Interviewer: The target is the molybdate ABC transporter substrate-binding protein from Pseudomonadota: MSHSGPLSLHSALVVRSPFDATLLDRYRRQSGEIDIHWTPTTVLMKNIENGQQCDVVIVTDPAMDQLVAQGIVDPATRKPLVISRIGFAVKQGAPHVDVSGTEQLVKTLREGRSICYSVGGASGIHFKTVLKKLGIEQEIDAKACPIPEGFTAEKLITGEADLAIQQISELLVVPGVEIIGYLPDELQKITAFSIAQFASSERKQQAAELIDIVTAPETADEYQKFGLELRN

The starting nanobody, numbered sequentially along its chain, is: EVQLVESGGGLVQPGGSLTLSCAASGFTSSIIGMAWYRQAPGKKRELVAGITKGGFTVYMDSVKGRFTISRDNAKNSVYLQMNSLRAEDTAVYYCAAQAFTEGGIEMYWGQGTLVTVSS

A model of the two together, with the target as the first chain:
Amino acid sequence: MSHSGPLSLHSALVVRSPFDATLLDRYRRQSGEIDIHWTPTTVLMKNIENGQQCDVVIVTDPAMDQLVAQGIVDPATRKPLVISRIGFAVKQGAPHVDVSGTEQLVKTLREGRSICYSVGGASGIHFKTVLKKLGIEQEIDAKACPIPEGFTAEKLITGEADLAIQQISELLVVPGVEIIGYLPDELQKITAFSIAQFASSERKQQAAELIDIVTAPETADEYQKFGLELRN
Amino acid sequence: EVQLVESGGGLVQPGGSLTLSCAASGFTSSIIGMAWYRQAPGKKRELVAGITKGGFTVYMDSVKGRFTISRDNAKNSVYLQMNSLRAEDTAVYYCAAQAFTEGGIEMYWGQGTLVTVSS
Repeated sequence: MSHSGPLSLHSALVVRSPFDATLLDRYRRQSGEIDIHWTPTTVLMKNIENGQQCDVVIVTDPAMDQLVAQGIVDPATRKPLVISRIGFAVKQGAPHVDVSGTEQLVKTLREGRSICYSVGGASGIHFKTVLKKLGIEQEIDAKACPIPEGFTAEKLITGEADLAIQQISELLVVPGVEIIGYLPDELQKITAFSIAQFASSERKQQAAELIDIVTAPETADEYQKFGLELRN
Repeated sequence: EVQLVESGGGLVQPGGSLTLSCAASGFTSSIIGMAWYRQAPGKKRELVAGITKGGFTVYMDSVKGRFTISRDNAKNSVYLQMNSLRAEDTAVYYCAAQAFTEGGIEMYWGQGTLVTVSS
């Protein structure tokens, strides 16, 4: 009775595409209603620090390590979820520029008009470190389209940018875009995510059902279609 | 059989409004996003606005603030409220749907509905 409301999920943006596509409907059919708060991990962690609670959380592995150490999540419920890679998109029908290696990427960035990255997002922070490493940060930033947060591929639709960089699954949230490749392996940052229950949750059965659905081995293909790899 | 059926097109004066509707039927897999595209004579088809199953929306720059896309997930329907119409909005408007299939994420198209903005 005191727990008849919907399951509360607070989640990193990385899984929004496959969750919206199929996995949330599967949970709803089998278990019940779910309310989701989509935020970057850094914002999610600050919200928890300020007293926000939920039933289930999806964050990066380092952030989850912190939540375990603080006693906020039940470590027995923690499961690996996905790994994610950074990549590039263009507007549907636009030419596919070459991002296949370091030299090709530098040429593409120098010759291109504008690239959109997320200032507050993990992919954008990493992109800035890549630009510094390559010695082209000032040159590229002078023509870049930084956004404070959200989905960089939106700027391909508005025309403010010709190229967007973000986690592949986050690029694919935006309709009307095409993936043209991954950030080259030598420049890539692979990010691991995990899922766990809040220790304080009073909806533990529903939380366990969600975790079982989204971590089940048969979901691997559903994640792969959005550029994610299900973890063991 | 998969179908997307548009309605609501027509002739309207500059500054006027129209609402486009699109109903999707016959899908055996989940529709993960719906969108409106338009094609003016001699031009490429371009995305006007899109909406995902989860409610994320995007707009091309020239329509932002004037057009509103919305979706009724229960009916697999998408709507485009077009306000403050301009002559350059004249085009055939196409409904599109993205569906999650065995072959990947596939796009499906409607037949189009003509919008003419003219005095």

Designer: All structures and outcomes here are computed, not measured, so real binding may differ.

Interviewer: What does G50→L, in the nanobody's CDR2, do?

Designer: It ranks lower than the starting design, which remains the current lead. G50 only grazes the target's P175, and with leucine the complex cannot be modelled reliably. There may be too little room for a branched side chain, but that is an inference.

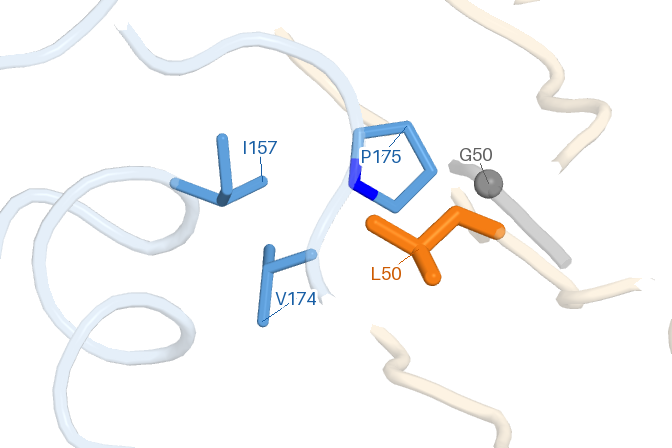
G50→L near target I157, V174 and P175, with the old side chain in gray, the new one in orange and target residues in blue. Here and below, any dashes link polar atoms that lie close in one sampled model; a bond that most other predictions lack is treated as absent in the text.

Interviewer: How about G54→A/F100→P, in CDR2 and CDR3?

Designer: Predicted affinity decreases, so neither is kept. In the current lead, G54 brushes target R16 and D20, while F100 rests against target K225 and F226. The variant has no dependable placement. Proline removes the aromatic ring and constrains the backbone, but its effect cannot be separated from alanine's.

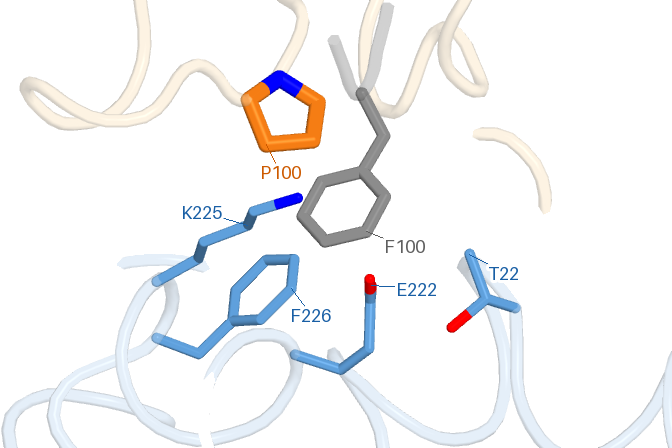
F100→P beside target T22, E222, K225 and F226.

Interviewer: And F100→L on its own?

Designer: That ranks far higher and becomes the current lead. Leucine lies against target K225 and F226 just as phenylalanine does, so the contacts alone don't explain the gain. A smaller, nonplanar hydrophobic side chain may fit better against the lysine's carbon chain and the target's aromatic ring.

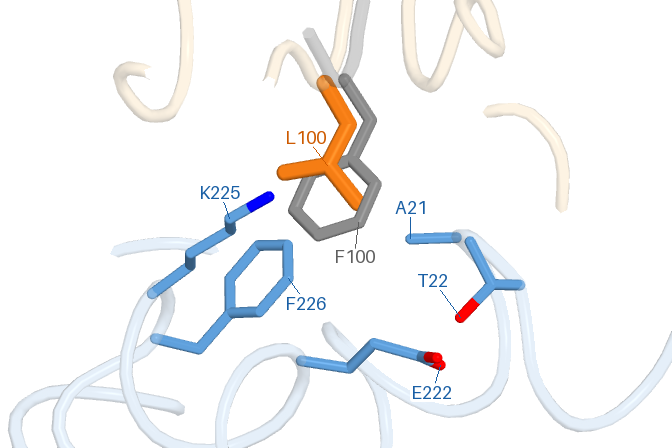
F100→L among target A21, T22, E222, K225 and F226.

Interviewer: What happens with E102→R/M107→Q, both in CDR3?

Designer: The pair is predicted to stabilize the complex, and both changes carry forward. Arginine, like the glutamate it replaces, only skims target K225. Glutamine lightly touches target Q92, whereas methionine has no consistent contact. An amide may suit that polar neighbor, while a positive charge near lysine offers no obvious advantage. Still, neither change can be credited alone.

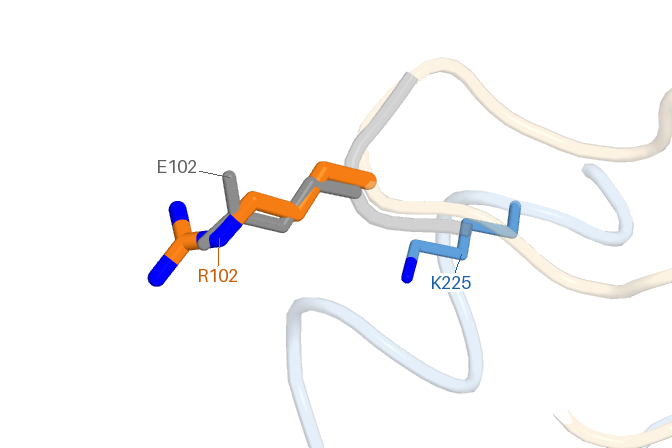
E102→R next to target K225.

Interviewer: What about T52→Y in CDR2 with phenylalanine restored in CDR3, giving T52→Y/L100→F?

Designer: Predicted affinity decreases sharply, and the current lead stands. T52 sits loosely by target D20, V173 and P175. Tyrosine presses against target S17, D20 and V173 and hydrogen-bonds to the S17 backbone, while F100 keeps leucine's partners. However, binder L47 and V58 lose their packing against target P175, and binder T101 loses its backbone hydrogen bond to target K225. Undoing the favorable leucine probably contributes, so tyrosine's share is unclear.

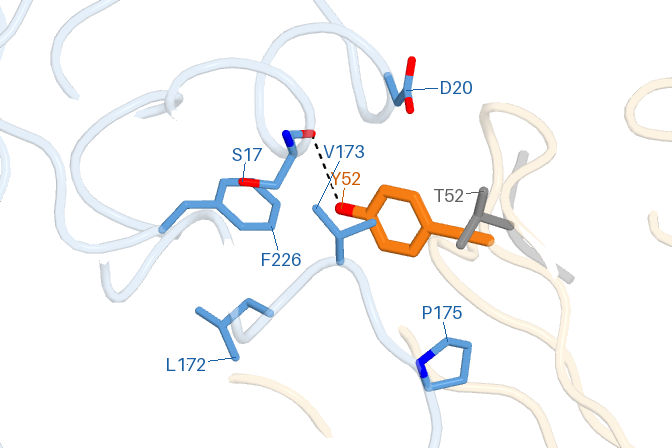
T52→Y with target S17, D20, L172, V173, P175 and F226.

Interviewer: How does G54→R, in CDR2, fare?

Designer: It ranks far lower and is dropped. Where glycine makes only glancing contact, arginine lies against target D20 and forms salt bridges with D20 and D25. It also approaches the target's positive R28, while binder L47 loses target P175 and binder V58 loses target E154. Repulsion or a shift in the loop may outweigh the salt bridges.

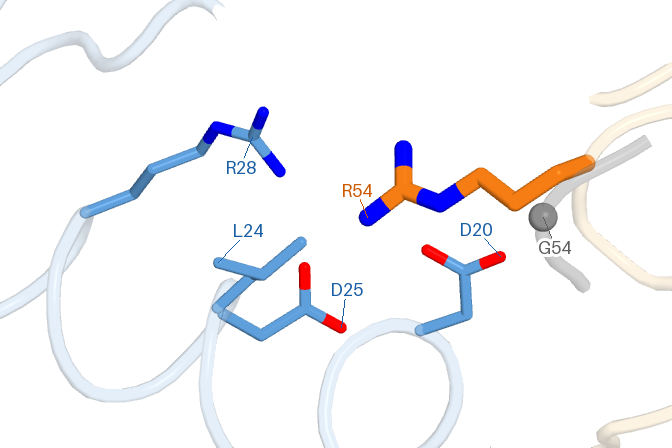
G54→R near target D20, L24, D25 and R28.

Interviewer: And G54→E/L100→H, across CDR2 and CDR3?

Designer: They are predicted to destabilize the complex severely, so neither stays. The modelled arrangement is too uncertain to assign new contacts. Glutamate could put a negative charge by target D20, which glycine brushes, and histidine brings polarity where leucine meets target K225 and F226. Either could be responsible.

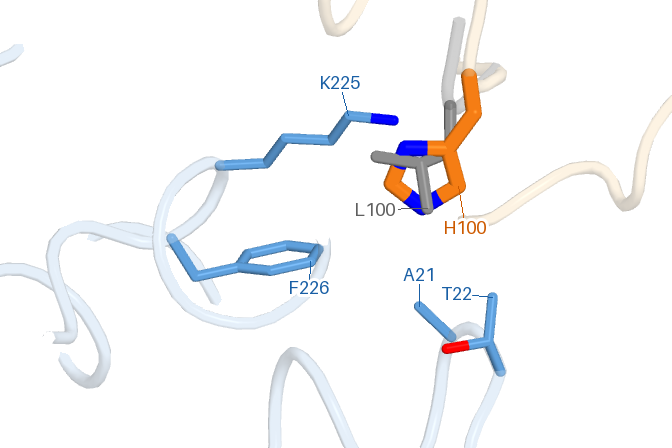
L100→H, with the variant laid onto the current lead's pose, beside target A21, T22, K225 and F226.

Interviewer: What does S30→G do in CDR1?

Designer: The ranking hardly moves, and serine stays. In the current lead, S30 only just reaches target A21. Glycine has no lasting contact, and binder L100 also loses its packing against target K225. The serine side chain seems to contribute little here.

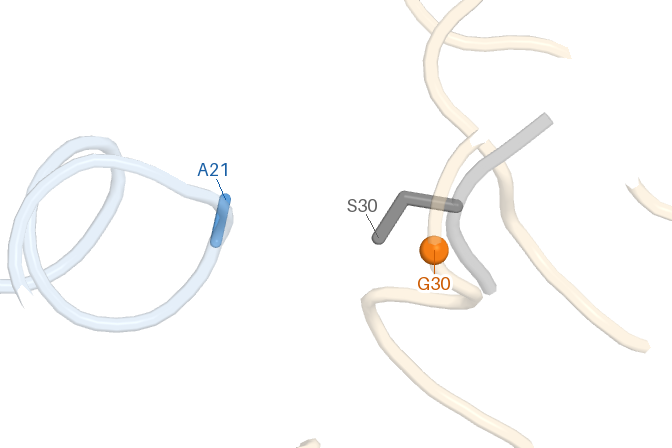
S30→G beside target A21.

Interviewer: How about L100→I/G104→K, within CDR3?

Designer: This variant ranks lower and is set aside. Isoleucine keeps leucine's contact with target K225 but loses F226, and binder T101's backbone hydrogen bond to K225 disappears. Position 104 makes no regular contact as glycine or lysine. Isoleucine branches closer to the backbone, which may spoil the fit, though lysine could also alter the loop.

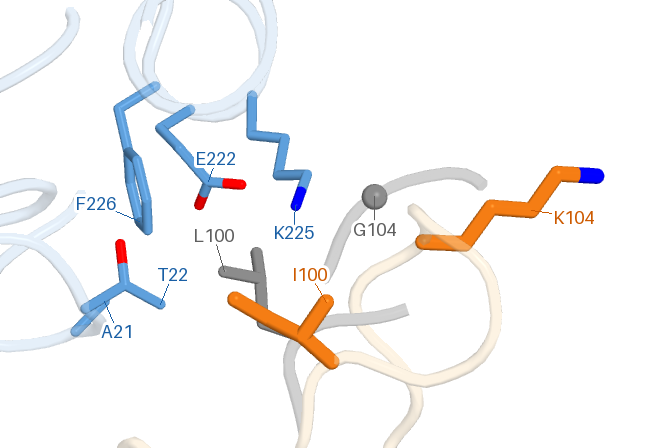
L100→I/G104→K with target A21, T22, E222, K225 and F226.

Interviewer: What comes of Y59→K, in CDR2?

Designer: Predicted affinity is essentially unchanged, so the current lead keeps tyrosine. Both residues merely graze target I157 and T158. Exchanging an aromatic ring for a charged chain with so little effect suggests a peripheral position.

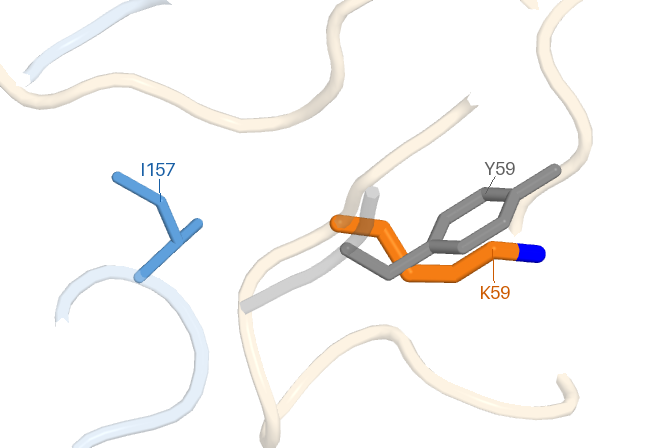
Y59→K next to target I157.

Interviewer: And F56→E, in the same loop?

Designer: There is a large decrease in predicted affinity, and phenylalanine stays. F56 nestles against target R16, F151, V173 and V174, whereas the glutamate variant has no trustworthy placement. That patch is mostly hydrophobic, so it probably favors a ring over a carboxylate, which is costly to remove from water.

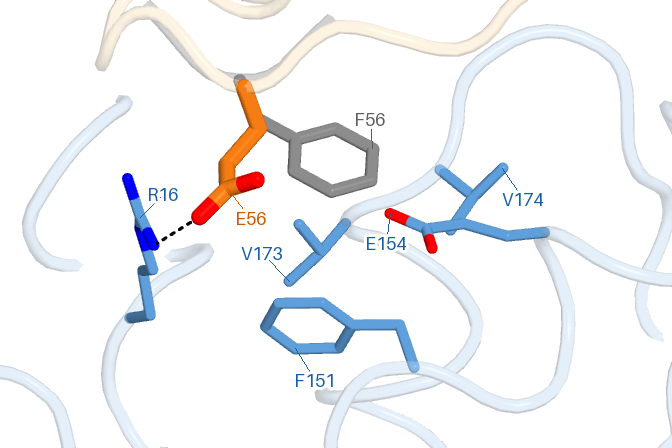
F56→E among target R16, F151, E154, V173 and V174.

Interviewer: What about F56→Y?

Designer: It ranks about level with the current lead and is not adopted. Tyrosine retains the packing against target F151, V173 and V174, though not R16. Taken with the glutamate result, this suggests that covering the hydrophobic patch is what matters, and that an added hydroxyl is tolerated.

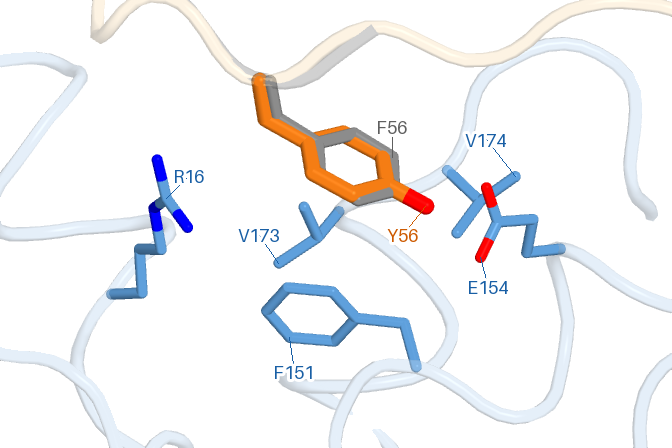
F56→Y beside target R16, F151, E154, V173 and V174.

Interviewer: How does I32→T, in CDR1, compare?

Designer: It is predicted to destabilize the complex greatly, so isoleucine remains. I32 spans target A21 and F226, while threonine reaches only A21, and binder L100 loses its packing against target K225. That same K225 loss accompanies S30→G with little effect, which points to the shorter, more polar threonine's missing F226 contact as the likelier cause.

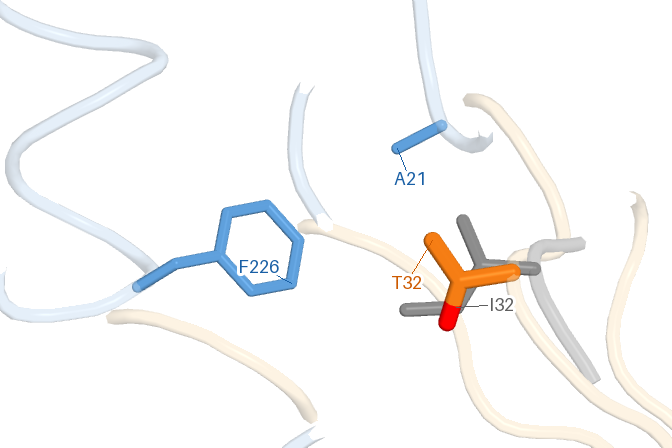
I32→T with target A21 and F226.

Interviewer: What happens with L100→A, in CDR3?

Designer: The variant ranks much lower, and leucine is retained. Alanine's methyl group scarcely reaches target K225 and F226, against which leucine packs. So leucine's advantage over phenylalanine is unlikely to be just a matter of being smaller: the site appears to need enough hydrophobic bulk in a suitable shape.

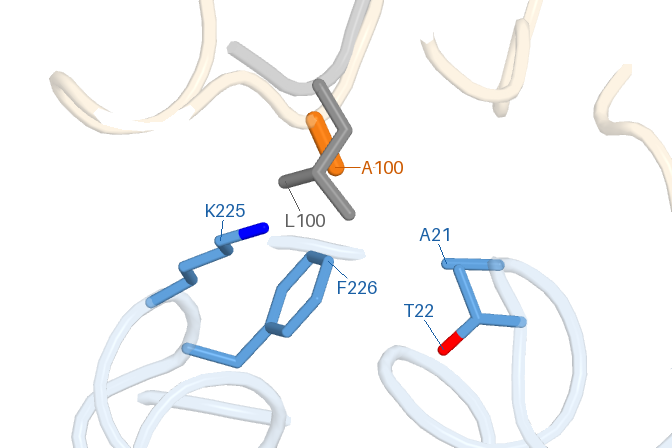
L100→A near target A21, T22, K225 and F226.

Interviewer: And G33→S, in CDR1?

Designer: Predicted affinity increases, making this the current lead. Glycine has no persistent contact with the target, whereas serine settles against target P175. A small side chain may fill a gap beside the proline ring, and replacing glycine may also steady the backbone.

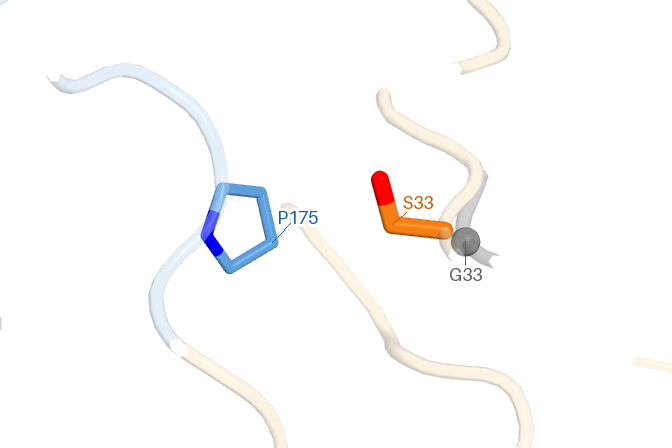
G33→S next to target P175.

Interviewer: With S33 in place, what does F56→Y do?

Designer: The predicted stability of the complex is much the same, so F56 stays. Both rings contact target F151, V173 and V174. Phenylalanine here also leans on target E154, while tyrosine hydrogen-bonds to it. That bond may only repay the cost of taking the polar groups out of water.

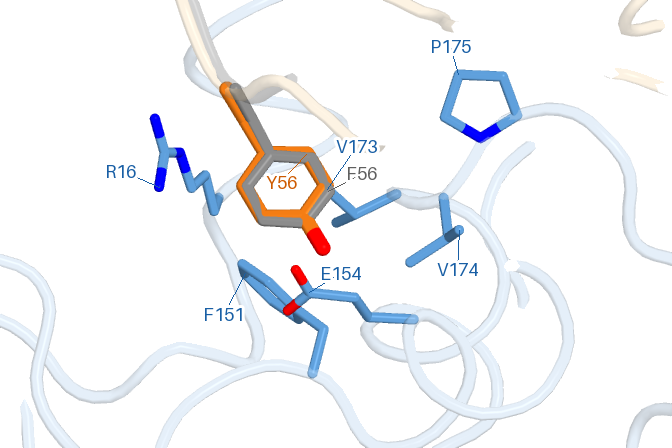
F56→Y among target R16, F151, E154, V173, V174 and P175.

Interviewer: How about R102→K, in CDR3?

Designer: It ranks about the same, and arginine is kept. Both side chains are positive and make only faint contact with target K225, so arginine's particular shape seems unimportant here.

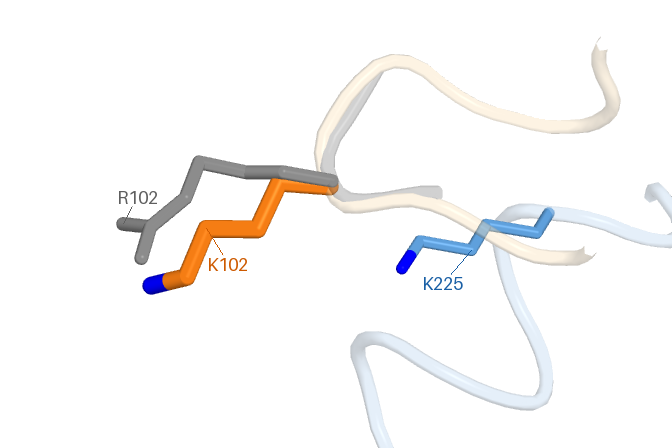
R102→K beside target K225.

Interviewer: Which design comes out best overall?

Designer: The one carrying G33→S/F100→L/E102→R/M107→Q. It ranks far higher than the start, and its interface is predicted with confidence. Its sequence is: EVQLVESGGGLVQPGGSLTLSCAASGFTSSIISMAWYRQAPGKKRELVAGITKGGFTVYMDSVKGRFTISRDNAKNSVYLQMNSLRAEDTAVYYCAAQALTRGGIEQYWGQGTLVTVSS

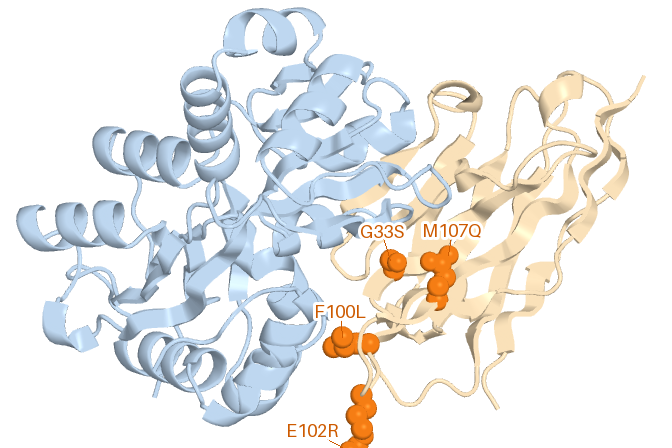
The whole final complex, with the target in pale blue, the binder in pale orange and the side chains that differ from the start as orange spheres.

Interviewer: What does this target want from a binder?

Designer: The predictions favor well-fitted hydrophobic side chains on two patches. Around target A21, K225 and F226, they favor binder I32 and L100, with binder I105 also meeting F226. At target F151, V173 and V174, they favor an aromatic ring at binder position 56, either phenylalanine or tyrosine. Nearby, the binder's small S33 joins its L47 and T52 against target P175, while binder L47 and V58 cover target I157.

Polar contacts complete the modelled interface, although most are not varied here. Binder S30 and K53 hydrogen-bond to the backbone of target A21, and K53 forms a salt bridge with target D25. Binder Y37 hydrogen-bonds to target Q92, and the backbone of binder T101 to target K225.

On the binder, the predictions favor keeping glycine at 50 and 54 and carrying R102 and Q107 together, with lysine tolerated at 59 or 102. They disfavor glutamate at 56, threonine at 32, and either alanine or phenylalanine at 100. They also argue against bulky additions that gain local contacts while established packing is lost elsewhere.